# Side-chain replacements in a nanobody against a DUF2241 protein

The target was a bacterial DUF2241 domain-containing protein.

Target sequence: MSGETNLGVLLKSMKPVLREGEFVFITTRRSLLEVAPLEPLGLFHEEEGLTLILPREKAEAAGLPYTAVFRMLTLSVHSSLEAVGFLAAITNRLAARGISVNPVSAYFHDHLFVPSARAEESLALLVEFARGDASPG

Starting nanobody, numbered sequentially along the chain: EVQLVESGGGLVQPGRSLTLSCAASGSTSSIYSDGWYRQAPGKQRELVAAINEQGTSYADSVKGRFTISRDNAKNSIYLQMNSLRPEDTALYYCARHDLFPALKTYWGQGTQVTVSS

Co-folded model of the target and the binder:
Amino acid sequence: MSGETNLGVLLKSMKPVLREGEFVFITTRRSLLEVAPLEPLGLFHEEEGLTLILPREKAEAAGLPYTAVFRMLTLSVHSSLEAVGFLAAITNRLAARGISVNPVSAYFHDHLFVPSARAEESLALLVEFARGDASPG
Amino acid sequence: EVQLVESGGGLVQPGRSLTLSCAASGSTSSIYSDGWYRQAPGKQRELVAAINEQGTSYADSVKGRFTISRDNAKNSIYLQMNSLRPEDTALYYCARHDLFPALKTYWGQGTQVTVSS
Repeated sequence: MSGETNLGVLLKSMKPVLREGEFVFITTRRSLLEVAPLEPLGLFHEEEGLTLILPREKAEAAGLPYTAVFRMLTLSVHSSLEAVGFLAAITNRLAARGISVNPVSAYFHDHLFVPSARAEESLALLVEFARGDASPG
Repeated sequence: EVQLVESGGGLVQPGRSLTLSCAASGSTSSIYSDGWYRQAPGKQRELVAAINEQGTSYADSVKGRFTISRDNAKNSIYLQMNSLRPEDTALYYCARHDLFPALKTYWGQGTQVTVSS
């Protein structure tokens, strides 16, 4: 089993890092081969097409429409893909403050895409959460 | 080879409207996106509006005032600019982005929009 599975350890050691730059989610009916030149940060196959995660600047330079703008928080801890409750605890904490989150559970880390305008607040909340400085509900 | 020719720019008073047109000619692949960009003196070129088969998007500064559209039969791209402000003054460029096999952007030569009293 690779990565940490203990919920308490994960929460105390997650060490969120707010990455530079803004990101967008777009959809396309083009094939994987056709979008490869964009070098997307992430890609997911859906029935409606391909979801691409791109730096905002790249989407703009390629004239690709988008609606919402995000920033990315990477949780530095090595989390296991088999971990239980980690993302739930994080998303519940952010939801309590009305912050939407789009998590991507990658091989080594969980990455959280949050609204660009709420990114610094999200970082502060997760740092507080990692310390055990939980607010009363 | 794609060529793009913008038209419709000019001098207008604040609060007025203007429609920019971009005539595209030449062959493109079926995989492309179109956009309008602008560059004011001393500033970097910025995306104003983008359009493809999936939808449209706009710079925050123009949302609700500008509308991008295209007419595939005429191979033309349009930018309807309403409620113009002095800060909209810029050289406006049409662009077509071909995505495959490598990203390639075709640019027009630009059309000047000047908004002043």

None of these nanobodies was made or assayed, so every structure and outcome here is a prediction.

1. The replacement S30R, in the nanobody's CDR1 loop, was predicted to be very harmful. The serine had made no steady contact with the target, yet with arginine the nanobody could not be placed reliably. The target's own R30 lay nearby, so repulsion between positive charges may have contributed. The starting design remained the baseline.

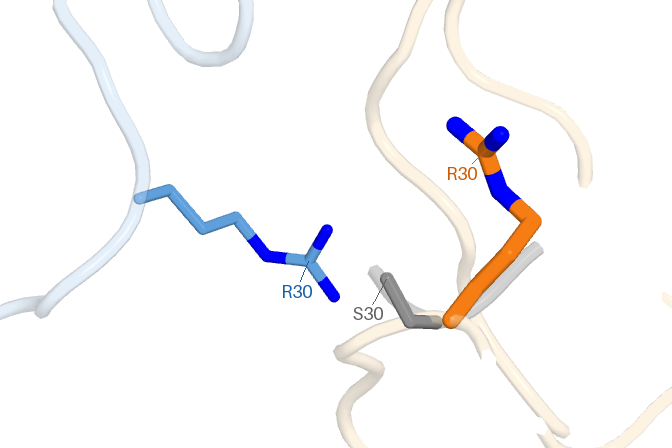
S30R beside target R30, with the old side chain gray, the new one orange and the target blue, as in all close-ups. Here and below, any dashes link polar atoms that lie close in one sampled model; some don't hold up in repeat predictions, and the text doesn't count them.

2. Pairing S30N in CDR1 with D in place of E at CDR2 position 53 (E53D) gave a candidate superior by the score. The backbone of binder N30 hydrogen-bonded to target R30, while position 53 still had no steady partner. Binder Y32 gained packing on target L64, and binder S33 gained hydrogen bonds to the backbone of target A62 and G63, although binder Q54 lost contact with target T28. This suggested that CDR1 had settled differently. Both replacements entered the baseline.

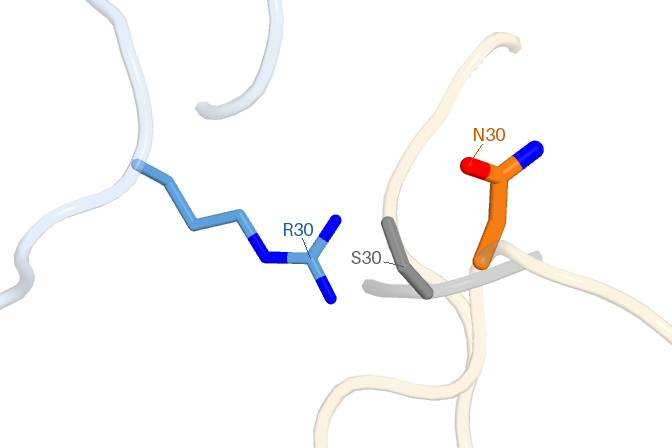
S30N beside target R30.

3. A50K in CDR2, with F100N and T105Y in CDR3, was far inferior by the score and was dropped. Binder A50 had rested against target G63 and P65, F100 had packed on target L33 and E34, and T105 had grazed target A61. No dependable complex emerged. Lysine may have crowded a tight spot, or asparagine may have offered too little nonpolar surface.

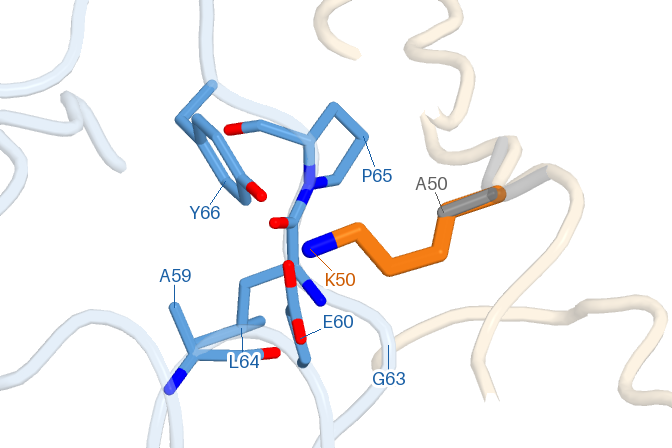
A50K overlaid on the baseline pose, with target A59, E60, G63, L64, P65 and Y66.

4. The candidate carrying S57T in CDR2 and A102V and L103P in CDR3 was also far inferior, leaving the baseline unchanged. Binder S57 had touched target P65 and hydrogen-bonded to the Y66 backbone. Binder L103 had covered target P37 and L38, while A102 only brushed that proline. The new binding geometry was uncertain, but threonine's methyl group could have disturbed the hydrogen bond, and proline could have bent CDR3.

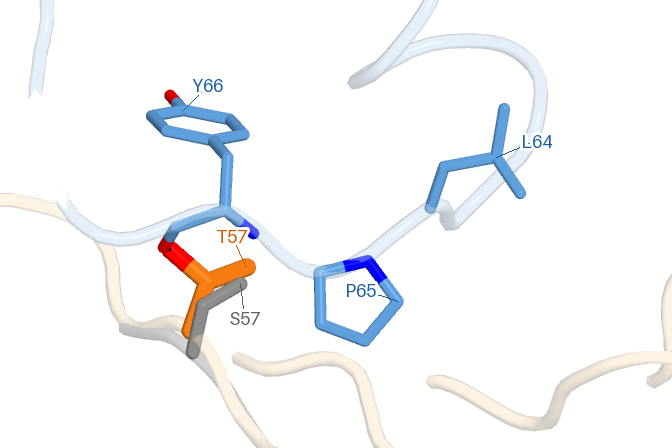
S57T with target L64, P65 and Y66.

5. I31Q, Q54L and P101Y, one replacement in each CDR, were together predicted to be strongly harmful and were not kept. The backbone of binder I31 had bonded to target R30, Q54 had leaned on target T27, and P101 had skimmed target P37. With no trustworthy placement for the candidate, the cause stayed open. One possibility was that proline's rigid ring had helped shape CDR3.

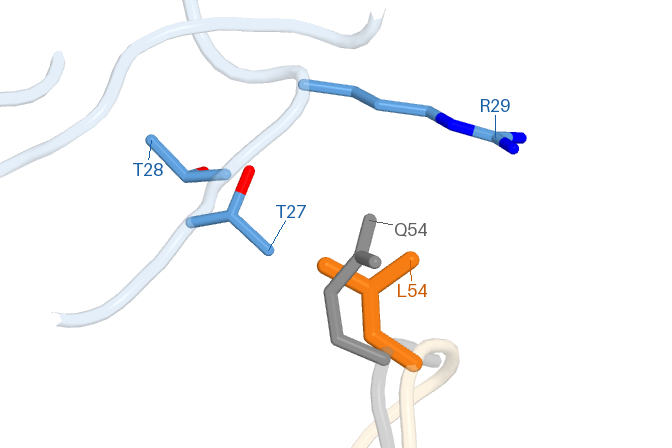
Q54L overlaid on the baseline pose, near target T27, T28 and R29.

6. The adjacent CDR3 replacements F100H and P101I were much inferior by the score, so the baseline stood. Binder F100 had lain against target L33 and E34, with P101 just reaching target P37, and the candidate found no convincing position. Histidine is aromatic but smaller and more polar than phenylalanine, so it may have suited the leucine less well. Losing proline could also have mattered.

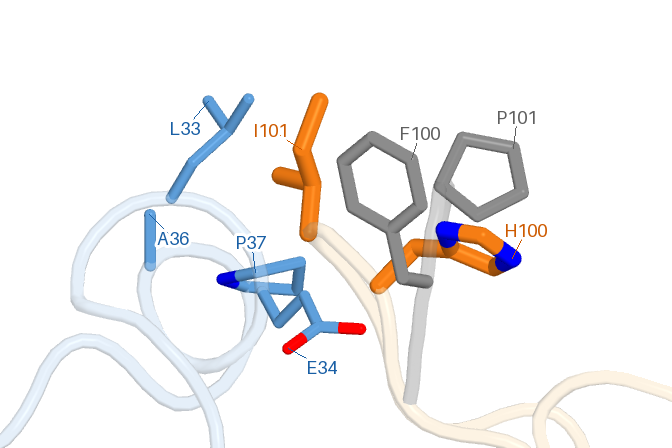
F100H and P101I overlaid on the baseline pose, with target L33, E34, A36 and P37.

7. Combining I31F in CDR1 with L99F and L103P in CDR3 was predicted to be very harmful, and the set was discarded. Binder I31 had bonded to target R30 through its backbone. Both binder leucines had packed against target L38, with L103 also reaching P37. The new contacts could not be assigned. L103P, shared with candidate 4, was a plausible suspect because it shortened a hydrophobic side chain and constrained the backbone, but it had not been isolated.

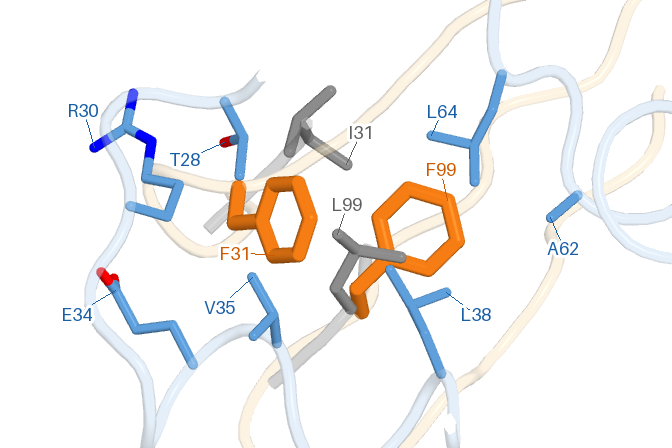
L99F and I31F with target T28, R30, E34, V35, L38, A62 and L64.

8. In CDR2, I51L plus S57M came out far inferior by the score and was set aside. Binder I51 had scarcely met target P65, whereas S57 had packed there and bonded to the target's Y66 backbone. The modelled complex became unreliable. Methionine is longer than serine and has no hydroxyl, so it may have been a poor fit so close to the target's main chain.

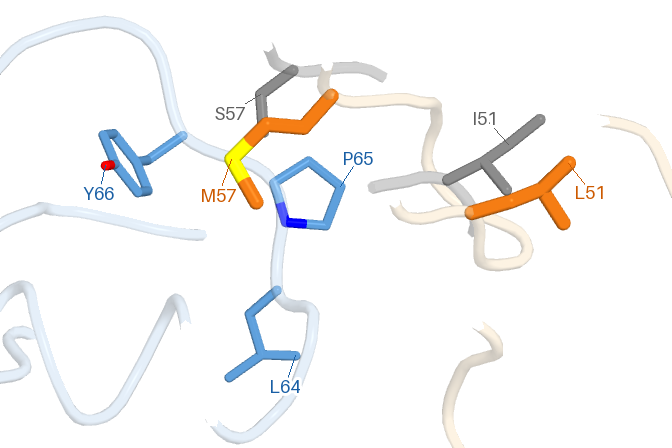
S57M and I51L with target L64, P65 and Y66.

9. The CDR1 pair N30S and Y32R was predicted to be highly harmful, and the baseline held. Binder N30 had made its backbone bond to target R30, while Y32 had hydrogen-bonded to target T28 and packed on target R30 and L64. No clear binding mode remained. Arginine would have replaced an aromatic ring with a positive charge beside the target's arginine, although this candidate could not separate the two replacements.

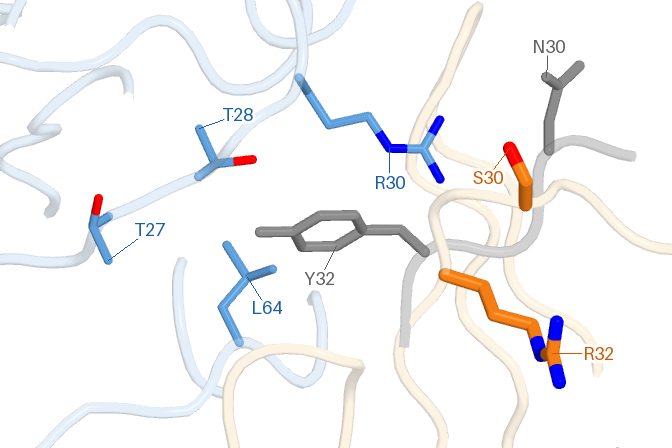
Y32R and N30S overlaid on the baseline pose, with target T27, T28, R30 and L64.

10. I51V in CDR2, with H97A and L99P in CDR3, was far inferior and was not carried forward. Binder H97 had packed on target A62 and G63, L99 on target L38, and I51 only marginally on target P65. The candidate could not be positioned with confidence. Alanine and proline probably left less surface for packing against the target's helices.

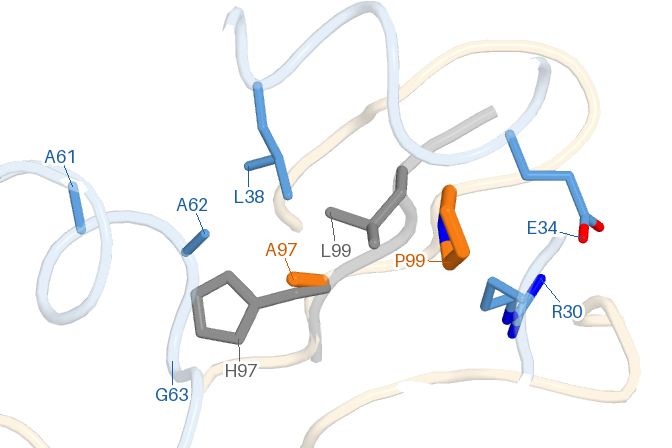
H97A and L99P overlaid on the baseline pose, with target R30, E34, L38, A61, A62 and G63.

11. F100M with A102I, both in CDR3, was predicted to be very harmful and was rejected. Binder F100's packing on target L33 and E34, and A102's light touch on target P37, gave way to an uncertain arrangement. Both new residues were hydrophobic, which suggested that shape mattered too: methionine lacks a flat ring, and isoleucine needs more room than alanine.

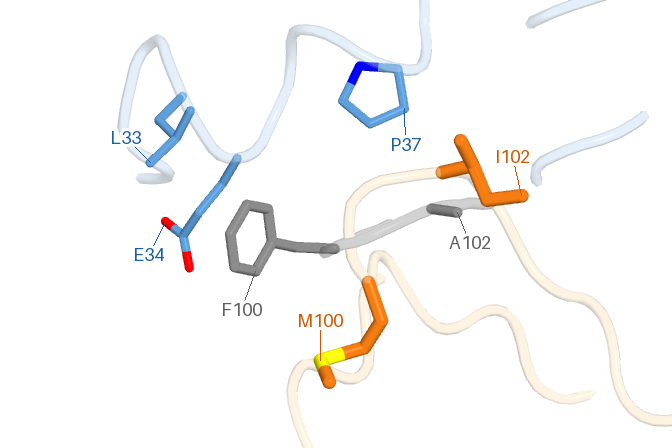
A102I and F100M overlaid on the baseline pose, with target L33, E34 and P37.

12. On its own, N30S in CDR1 was far inferior by the score, so asparagine stayed. The baseline's backbone bond from binder N30 to target R30 was replaced by no credible interface. Serine has the same backbone groups, so asparagine may have acted through loop shape. This replacement could have accounted for candidate 9 without Y32R. However, the starting design had formed an interface with binder S30 and E53, so the effect may have depended on having D53.

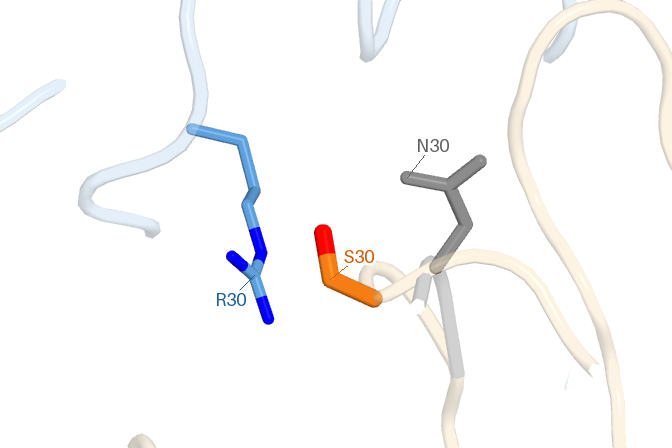
N30S beside target R30.

13. S33T in CDR1 and S57T in CDR2 were jointly predicted to be strongly harmful, and both serines were retained. Binder S33 had hydrogen-bonded to the target backbone at A62 and G63, and S57 at Y66. The candidate had no reliable placement. Threonine keeps the hydroxyl but adds a methyl group, for which at least one of these sites may have lacked room.

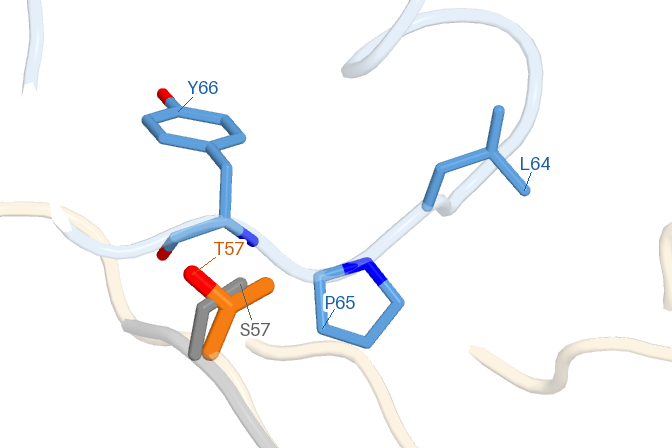
S57T overlaid on the baseline pose, with target L64, P65 and Y66.

14. I31F in CDR1, with D53E and T56I in CDR2, was superior by the score. Where binder I31 had made a backbone bond, F31 packed on target R30 and E34. Binder E53 formed a salt bridge with target R30, which the shorter aspartate had not, while I56, like the threonine, merely grazed target P65. Elsewhere, binder S33 gained packing on target G63, Q54 regained target T28, and H97 bonded to the target's A61 backbone. Binder Y32, S33 and L99 lost their respective contacts with target L64, A62 and L38. The ring and the charge pair were plausible contributors, though neither was isolated, and E53 had made no such bridge in the starting design. All three replacements joined the baseline.

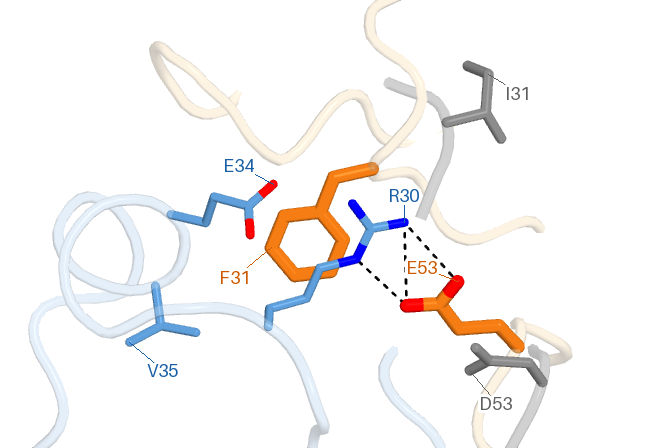
I31F and D53E with target R30, E34 and V35.

15. A50L and S57L in CDR2, with L103D in CDR3, were predicted to be very harmful and were not adopted. Binder A50 and S57 had fitted against target G63, P65 and Y66, and L103 against target P37 and L38. The new complex was too uncertain to read. The leucines may have been too bulky, and aspartate would have brought a charge to a nonpolar patch.

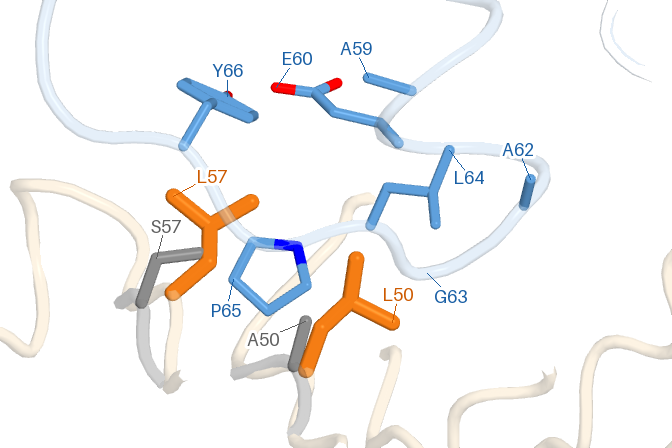
S57L and A50L overlaid on the baseline pose, with target A59, E60 and A62 through Y66.

16. The single CDR3 replacement T105S was predicted to be helpful and was taken into the baseline. Serine, like threonine, made only glancing contact with target A61, and binder H97 lost its packing on target G63. These contacts did not explain the gain.

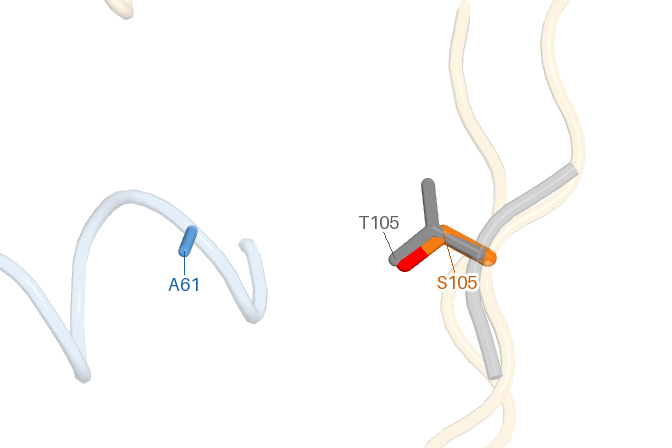
T105S beside target A61.

Candidate 16 was the best design overall, far superior to the start by the score. It carried S30N, I31F, T56I and T105S, with position 53 back at its original glutamate.

Final sequence: EVQLVESGGGLVQPGRSLTLSCAASGSTSNFYSDGWYRQAPGKQRELVAAINEQGISYADSVKGRFTISRDNAKNSIYLQMNSLRPEDTALYYCARHDLFPALKSYWGQGTQVTVSS

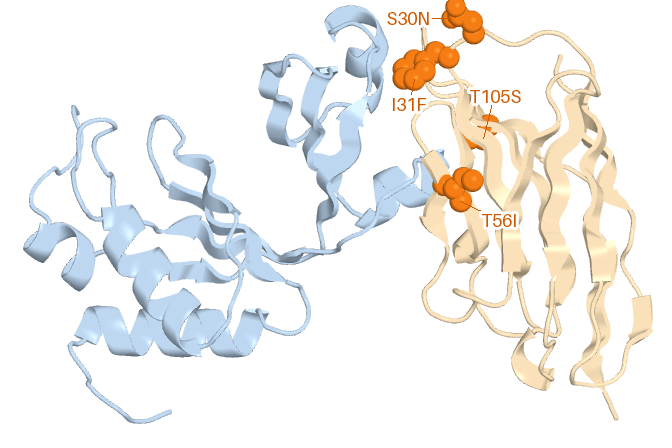
The final complex, with the target pale blue, the binder pale orange and side chains that differ from the start as orange spheres.

Around target R30, the predictions favored binder N30 with its backbone hydrogen bond, an aromatic F31 that also covered target E34 and V35, and an acidic E53 long enough for a salt bridge. Nearby, binder Q54 rested on target T27 and T28.

Along target E60 to Y66, they favored small side chains and hydrogen bonds to the target's backbone. Binder S33, A50 and S57 supplied the close fit, and S33, S57, H97 and framework Y37 supplied the bonds, with L47 and N52 adding packing. Serine was preferred to threonine at binder position 105. Against target L33, E34, P37 and L38, the favored partners were the binder's aromatic F100 and aliphatic L103.

The predictions disfavored arginine at binder position 30, and serine there alongside D53. They also went against candidates that enlarged binder positions 33, 50 or 57, replaced F100, or put proline or a charge in place of the CDR3 leucines. Those changes always came in combinations, so they are reasons for caution rather than rules for single positions.